The target is the spermidine/putrescine-binding periplasmic protein from Hyphomicrobiales.

Target sequence: MVPEMSKMCGQPIRRQRLTCLLVGGVTLSAALALEGSLDRVQADSPTLTVENGTGMYADCLRTSFFEPFTKETGIRILTIPENADNSKFKLSVTTRHYTADVMGLGSAFAQPPNGPKYLEPIDYSIINKEDLIPDLAQTYAVALDNYAFTLAYNLQKTGGKIPAGWADFFDLEKFPGKRGVGDGPATILIMALLADGVAPQDIVPLDFARAFKKLDTIKKQLVFWETGAQLQDLLISGETPLTMAYANRVASARVDGKPVGQVWNGFIVSSDMRAVPKGDPNKATAMKYLAFVLSKKINGQQTNCIALGPANIHAEANPKWQDAYPVNHLNEPHVLLDTPQVAAWLGDYYNEMNSRYQQWKSK

Starting minibinder sequence: MDYRKEFEKAINNKDARKFLLKLYKKLADAAHLMQEFYDEDPGYYKAYMNLYNYLIKLLVDEDHEFTEEELKKVKKLFDEYDGFF

Folding the sequences together gives this model.
């Protein structure tokens, strides 16, 4: 956030604020040249560059992870924008131009052949693997946090009945009415297969025909949400009495006194994976950072500003949301999307899955 | 330092890879400055990200020869980013 720069110009209009930035001596070429000078000065003190998003999540990581790390170690954190394209790792390695030391990645990229080729092995001599979910503490990547899709229900619209799991999501006689789902093919197909009796450990390879046959039984009742706010509205209003929902959104509505709940039987977990590009001269500092933010004391600190589940099973986390953390429900049947086996399969079949899903959805 | 003129010269002379790599590295070095513009000028931030991300896609395969359509898209994204100055 750069509030002081708008004050330097004294002109409030957006076009004039951009012009004020240019009058402040920063152009594309000047910004690039200034960055080179600042990097040289910053290279005289220890730094770590970390990919970070924008908005509330990014601000939360700054206060919960970056500032405490700098306070503990004296190492300054620089952030760069997130990039979803894993080619950033390949380009860093092939050009030996390391724009960030710790980056997010799609989980399939951490698997062979790309993981060994483009990623540093995670240093489990300083990262306590015993405190982490085993299949998410991987050779070349590690989960930083988790979020879950659960079966949510509106207690008023179900007449006080609580669904037992995804089979009830497909039972329009026991639970009449519409069904909210996110428009993500992997989570929808997995939900349908779990509802049809596929065991979580057998979920891949996904049986597309079986999943779509199951989905066809409720297709006319489906209401697709795109945002967490939309799913909350659908659930709270009861437009979708049963909803596949982000667990943290359900928990938030419950804390706000709404008559909603969620069922953890068959929950689906997505994880924010992190890796270090291979050959990074700053890799030791990157691993120190991962060890710090994955510790019991630190990993759950972001739950004080955003309700994402810790990756550390024993994390000190905000007790207000503890029922919403996937690590507190691992004894329930569940699917982890980012394990080596599931992630590799989903990566290999990404295009076919999306194509079949779009064809099914358009019928 | 006139990246616009250098960019158009490189694209038109079909010697684009060397100049796009130079642009990529300069944008990469400025990335943490761009992170600070998200709230203040989200259009500028988005124009930067579109160009930067697309350069990564184009450049990752060292042997990839750029198509006419790819060069058109890079020029469009560069013009959109450069238009903030």
């Amino acid at each position: 956030m750069v509030p002081e720069m708008s004050k330097m110009c004294g002109q409030p209009i957006r076009r004039q604020r951009l012009t004020c930035l240019l009058v402040g001596g920063v152009t594309l070429s000047a910004a690039l040249a200034l960055e080179g000078s600042l990097d040289r000065v910053q290279a005289d003190s220890p730094t770590l560059t970390v990919e970070n998003g924008t908005g509330m999540y990014a601000d939360c990581l700054r206060t919960s992870f970056f500032e405490p790390f700098t306070k503990e170690t004296g190492i300054r954190i620089l952030t760069i924008p997130e990039n979803a394209d894993n080619s950033k790792f390949k380009l860093s390695v092939t050009t030996r131009h390391y724009t960030a030391d710790v980056m997010g990645l799609g989980s399939a990229f951490a698997q062979p052949p790309n993981g060994p080729k483009y990623l540093e092995p995670i240093d489990y001599s300083i990262i306590n693997k015993e405190d982490l979910i085993p299949d998410l503490a991987q050779t070349y990547a590690v989960a930083l946090d988790n979020y879950a899709f659960t079966l949510a229900y509106n207690l008023q619209k179900t007449g006080g009945k609580i669904p037992a799991g995804w089979a009830d999501f497909f039972d329009l006689e026991k639970f009449p009415g519409k069904r909210g789902v996110g428009d993500g093919p992997a989570t929808i197909l997995i939900m349908a297969l779990l509802a049809d009796g596929v065991a979580p450990q057998d979920i891949v390879p996904l049986d597309f025909a079986r999943a779509f046959k199951k989905l066809d039984t409720i297709k006319k009742q489906l209401v697709f949400w795109e945002t967490g706010a939309q799913l909350q509205d659908l659930l709270i209003s009861g437009e979708t009495p049963l909803t596949m929902a982000y667990a943290n959104r359900v928990a938030s509505a419950r804390v706000d006194g709404k008559p909603v709940g969620q069922v953890w039987n068959g929950f689906i977990v997505s994880s924010d994976m992190r890796a270090v590009p291979k050959g990074d001269p700053n890799k030791a500092t990157a691993m120190k950072y991962l060890a710090f933010v994955l510790s019991k004391k630190i990993n759950g600190q972001q739950t004080n500003c955003i309700a994402l589940g810790p990756a550390n099973i024993h994390a000190e986390a905000n007790p207000k949301w503890q029922d919403a953390y996937p690590v507190n429900h691992l004894n329930e049947p569940h699917v982890l999307l980012d394990t080596p086996q599931v992630a590799a399969w989903l990566g290999d079949y990404y295009n076919e899955m999306n194509s079949r899903y779009q064809q099914w959805k358009s019928k | 330092m006139d990246y616009r003129k250098e960019f158009e010269k490189a694209i038109n002379n079909k010697d684009a890879r060397k100049f796009l790599l130079k642009l990529y590295k300069k944008l990469a070095d400025a990335a943490h400055l761009m992170q600070e513009f998200y709230d203040e000028d989200p259009g500028y931030y988005k124009a930067y990200m579109n160009l930067y991300n697309y350069l990564i896609k184009l450049l990752v395969d060292e042997d990839h020869e750029f198509t006419e359509e790819e060069l058109k898209k890079v020029k469009k994204l560069f013009d959109e980013y450069d238009g903030f100055f």

All structures and binding outcomes described here are computed predictions, not measurements.

## Variant 1: K26Q, Y45R

Together, K26Q and Y45R are expected to hurt binding. Binder position 26 still touches target L32, but arginine at 45 keeps target T54 while losing P81, perhaps because proline packs better against an aromatic ring. The binder also shifts, losing hydrogen bonds to target H97, N52 and G53. The starting design remains the incumbent, the best so far.

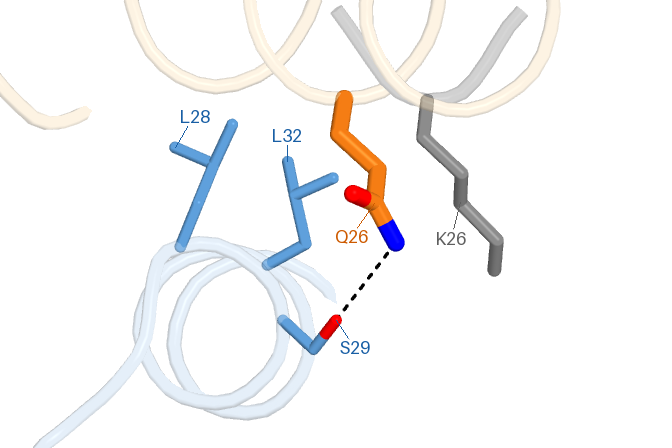
K26Q near target L28, S29 and L32, with the old side chain gray, the new one orange and target residues blue. Only one of the repeated predictions is pictured each time, with dashes for its possible hydrogen bonds; the description keeps to bonds found in a majority of the models.

## Variant 2: Y81L, F84Y

Y81L with F84Y is predicted to be tolerated, without advantage. The binder's smaller L81 lets go of target L28, while Y84 gains a backbone hydrogen bond with target R17. Binder E62 reaches target T94, but D41 loses its salt bridge to target R14. Gains and losses may cancel, and the incumbent stays.

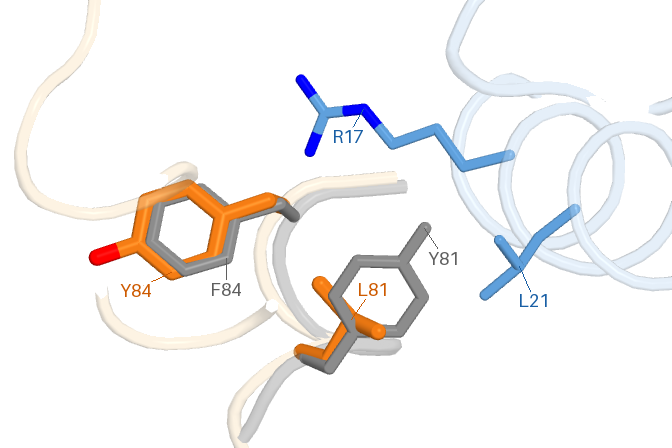
F84Y and Y81L with target R17 and L21, the old binder overlaid on the new pose.

## Variant 3: M1E, D39V

The modelled interface is about as good with M1E and D39V as without. Binder position 1 loses a backbone hydrogen bond with target S29, suggesting that this bond matters little. Neither residue at 39 makes a lasting contact, and both mutations are dropped.

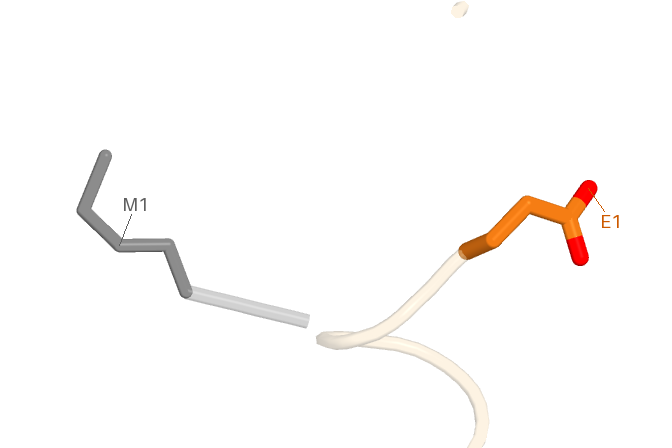
M1E, with the old binder overlaid on the new pose and no target residue near enough to draw.

## Variant 4: Q35M, F84Y

Pairing Q35M with F84Y is predicted to boost binding. In binder helix 2, position 35 gives up hydrogen bonds to the backbone of target N52 and G53 and lies against I80 and P81, a nonpolar patch that plausibly suits methionine. Binder Y84 again bonds with target R17, and the salt bridge to target R14 again disappears. Either mutation could be responsible, and both enter the incumbent.

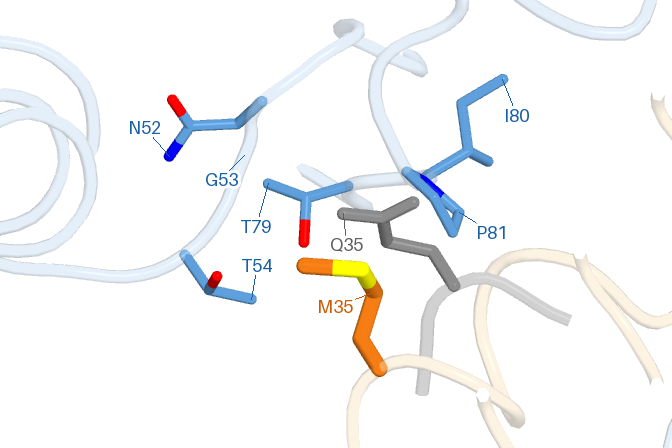
Q35M among target N52, G53, T54, T79, I80 and P81.

## Variant 5: Y24M, M35L

Y24M plus M35L is computed to be strongly unfavorable. In the incumbent, Y24 rests on target L91 and M35 on target I80 and P81. The variant cannot be placed reliably, so its contacts are unknown, but staying hydrophobic appears insufficient at one or both positions. Neither mutation is kept.

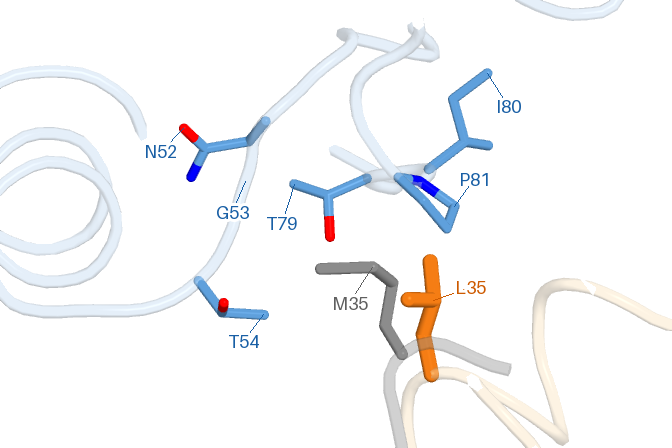
M35L overlaid on the earlier design's pose, with target N52, G53, T54 and T79 to P81.

## Variant 6: Y3M

Y3M is computed to be roughly neutral. Neither side chain at this position in binder helix 1 holds a contact with the target, which fits the result. The incumbent keeps tyrosine.

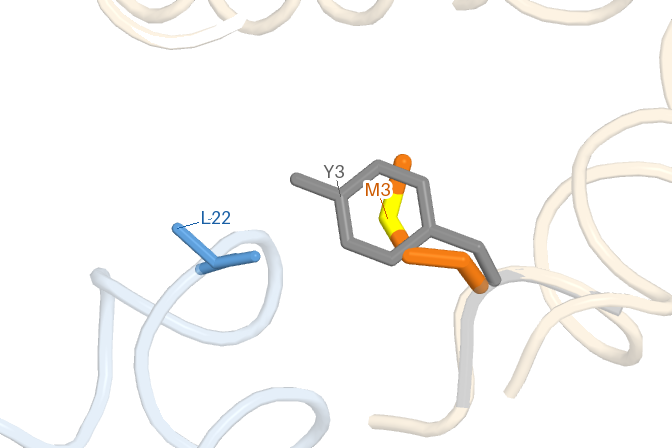
Y3M with target L22.

## Variant 7: A31Y, M35V, Y52T

With A31Y, M35V and Y52T, the modelled interface deteriorates sharply. Binder Y31 reaches target T99 as well as I80, but V35 only grazes target T79 and I80, and position 52 loses its faint contact with T99. Despite new contacts with target T95 and R76, binder Y38 leaves target T54 and M49 leaves target P81. Extra bulk at 31 or shorter reach at 35 may unseat the helices. The incumbent stands.

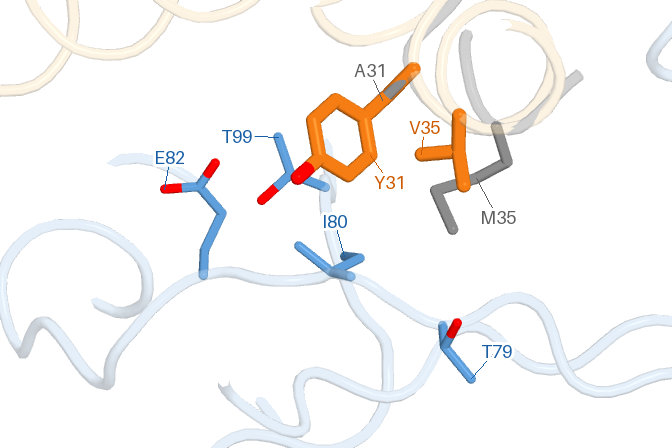
M35V and A31Y with target T79, I80, E82 and T99, the old binder overlaid on the new pose.

## Variant 8: A30W, M49Y

A30W and M49Y together are predicted to be very damaging. Binder position 30, previously out of contact, now brushes target A31 and E35, while Y49 meets target P81 as methionine did. These contacts do not explain so large a loss. Both mutations are discarded.

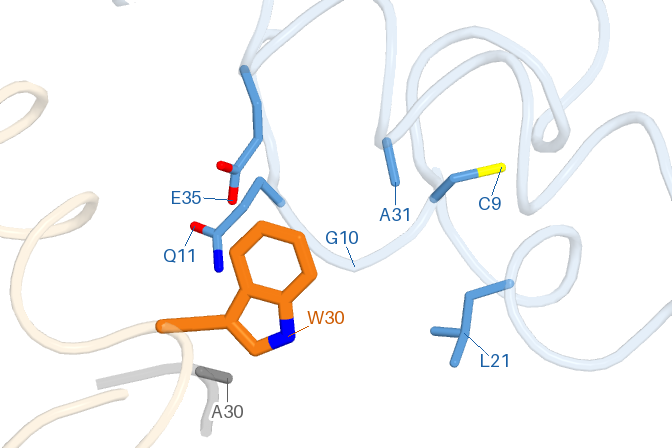
A30W with target C9, G10, Q11, L21, A31 and E35.

## Variant 9: Y24F

Y24F is predicted to diminish binding greatly. Binder Y24 lies against target L91, and removing just its hydroxyl leaves no dependable binding pose. Methionine in variant 5 also lacks this group, suggesting that the polar tip matters, although no hydrogen bond is seen to explain why. Y24 stays.

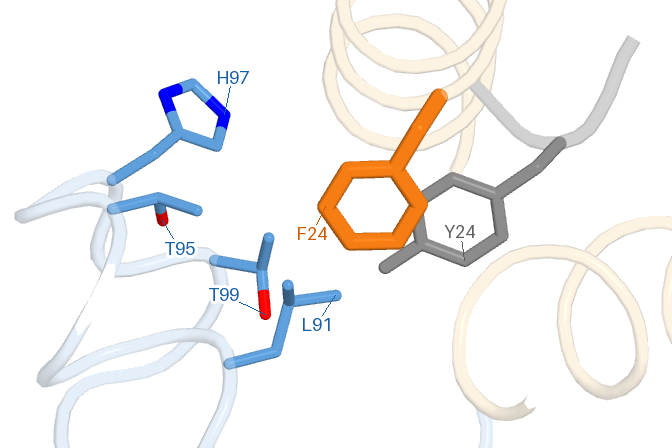
Y24F near target L91, T95, H97 and T99.

## Variant 10: M35H, Y44D, I56K

The combination of M35H, Y44D and I56K is expected to hurt badly. Binder K56 forms a salt bridge with target D85 but loses S87. Binder H35 keeps target P81 without I80, and position 44 loses its light touch on target R17 and L21. Binder Y38, Y45 and M49 also lose packing around target T54 and P81, which the new charge pair apparently cannot offset. The incumbent is unchanged.

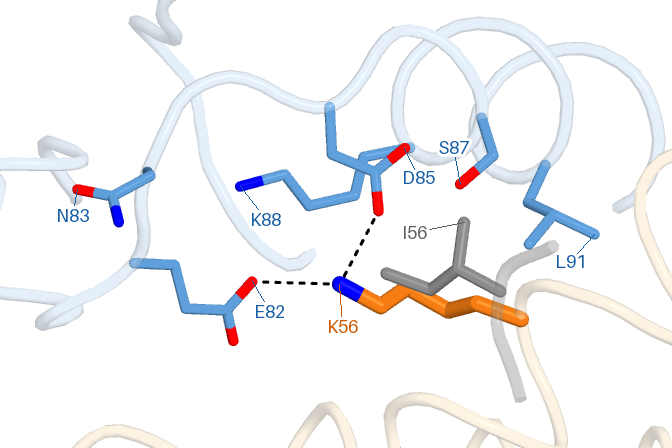
I56K among target E82, N83, D85, S87, K88 and L91.

## Variant 11: D39K

D39K is predicted to be advantageous. This binder loop position has no persistent target contact before or after, so direct contacts offer no explanation. Reversing the charge might act through longer-range electrostatics or the accompanying shift in pose. K39 joins the incumbent.

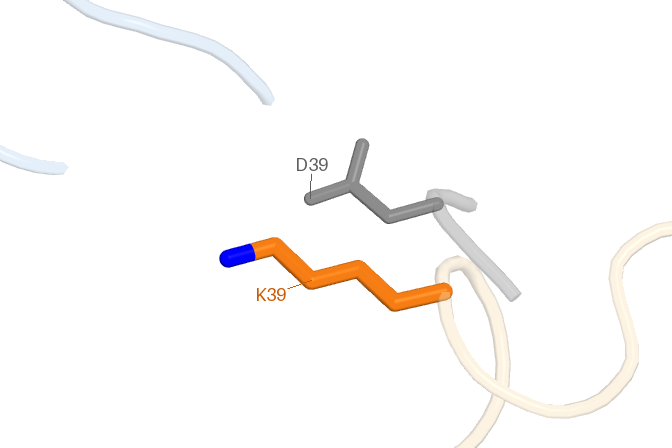
D39K, with no target residue close enough to show.

## Variant 12: A31F, V60N

Introducing A31F and V60N is computed to be highly unfavorable. The incumbent's A31 sits against target I80, and its V60 against target S87 and K90, but the variant's placement is uncertain. A ring at 31 may crowd the interface, as suspected in variant 7, or polar asparagine may replace valine's packing poorly. Neither mutation is tested alone, and neither is retained.

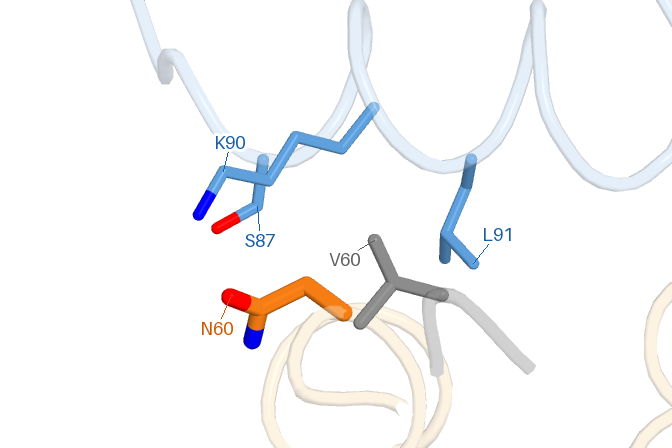
V60N near target S87, K90 and L91.

## Variant 13: M35Q

The reversion M35Q is predicted to diminish binding. Glutamine regains its hydrogen bonds to the backbone of target N52 and G53 and, like the incumbent's methionine, touches target T79, I80 and P81. Those bonds may not repay the cost of stripping water from an amide. This comparison isolates position 35 and supports methionine's contribution in variant 4, so M35 remains.

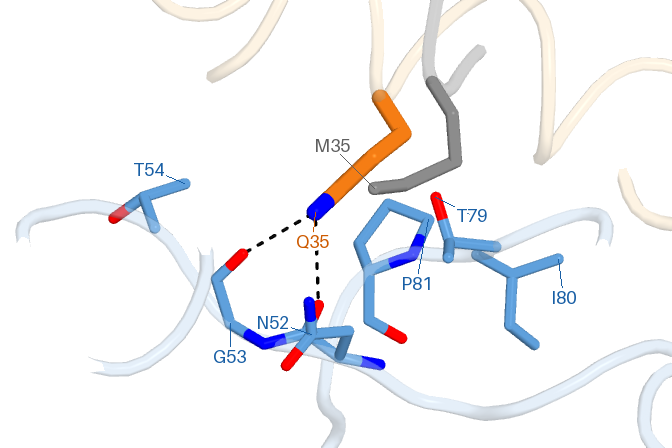
M35Q among target N52, G53, T54, T79, I80 and P81.

## Variant 14: A28G, Y44F, Y52F

With A28G, Y44F and Y52F, the modelled interface improves. Binder G28 touches target T99 more lightly than alanine did, F52 still skims it, and position 44 remains out of contact. As the pose adjusts, binder K25 gains a backbone hydrogen bond with target H97, and binder N53 packs against target N83. Trimming side chains may let the helices settle better, though no single mutation can be credited. All three are carried forward.

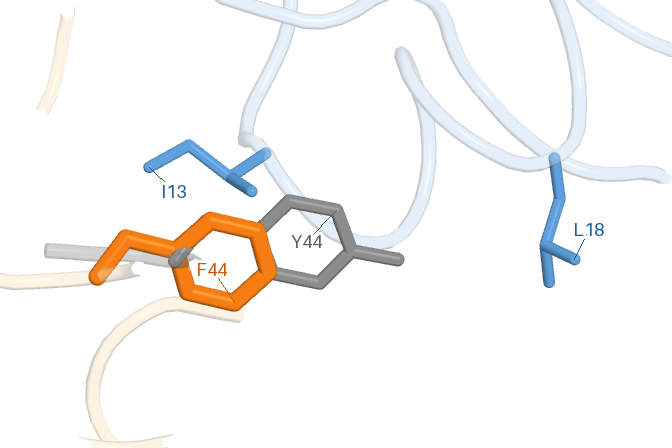
Y44F with target I13 and L18.

## What the target wants

Variant 14 is the best design overall, carrying A28G, Q35M, D39K, Y44F, Y52F and F84Y. Its interface is modelled with confidence, and its predicted binding is far better than the starting design's.

Final sequence: MDYRKEFEKAINNKDARKFLLKLYKKLGDAAHLMMEFYKEDPGFYKAYMNLFNYLIKLLVDEDHEFTEEELKKVKKLFDEYDGYF

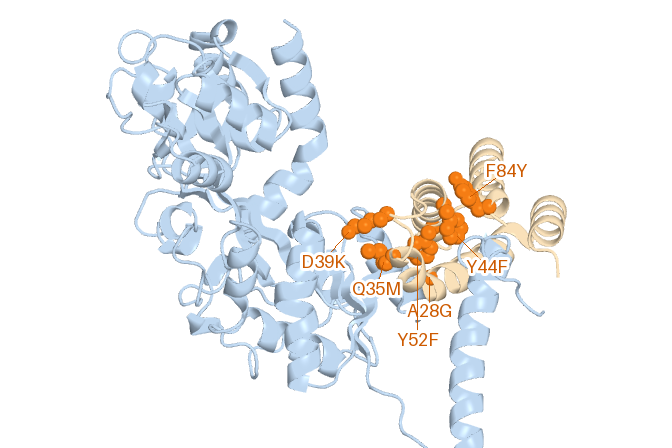
The final complex, with the target pale blue, the binder pale orange and side chains that differ from the start as orange spheres.

The predictions favor a binder whose helices 2 and 3 cover two largely nonpolar patches. Around target T54, I80 and P81, they favor flexible methionine at binder position 35, supported by small A31, aromatic Y38 and Y45, and nonpolar M49. Along the target helix from S87 to L91, they favor tyrosine at binder position 24, alongside aliphatic I56, L59 and V60. Hydrogen bonds complete the interface, from binder K25 and D29 to target H97 and from binder N53 to target N83. Lysine is preferred to aspartate at binder position 39, and G28, F44 and F52 are favored as a set.

The clearest things to avoid in the binder are phenylalanine at 24 and glutamine at 35. Evidence from combined mutations also cautions against large rings at 30, 31 and 49, charges at 44, 45 and 56, and asparagine at 60. Here, an added hydrogen bond or salt bridge is not expected to make up for lost nonpolar packing.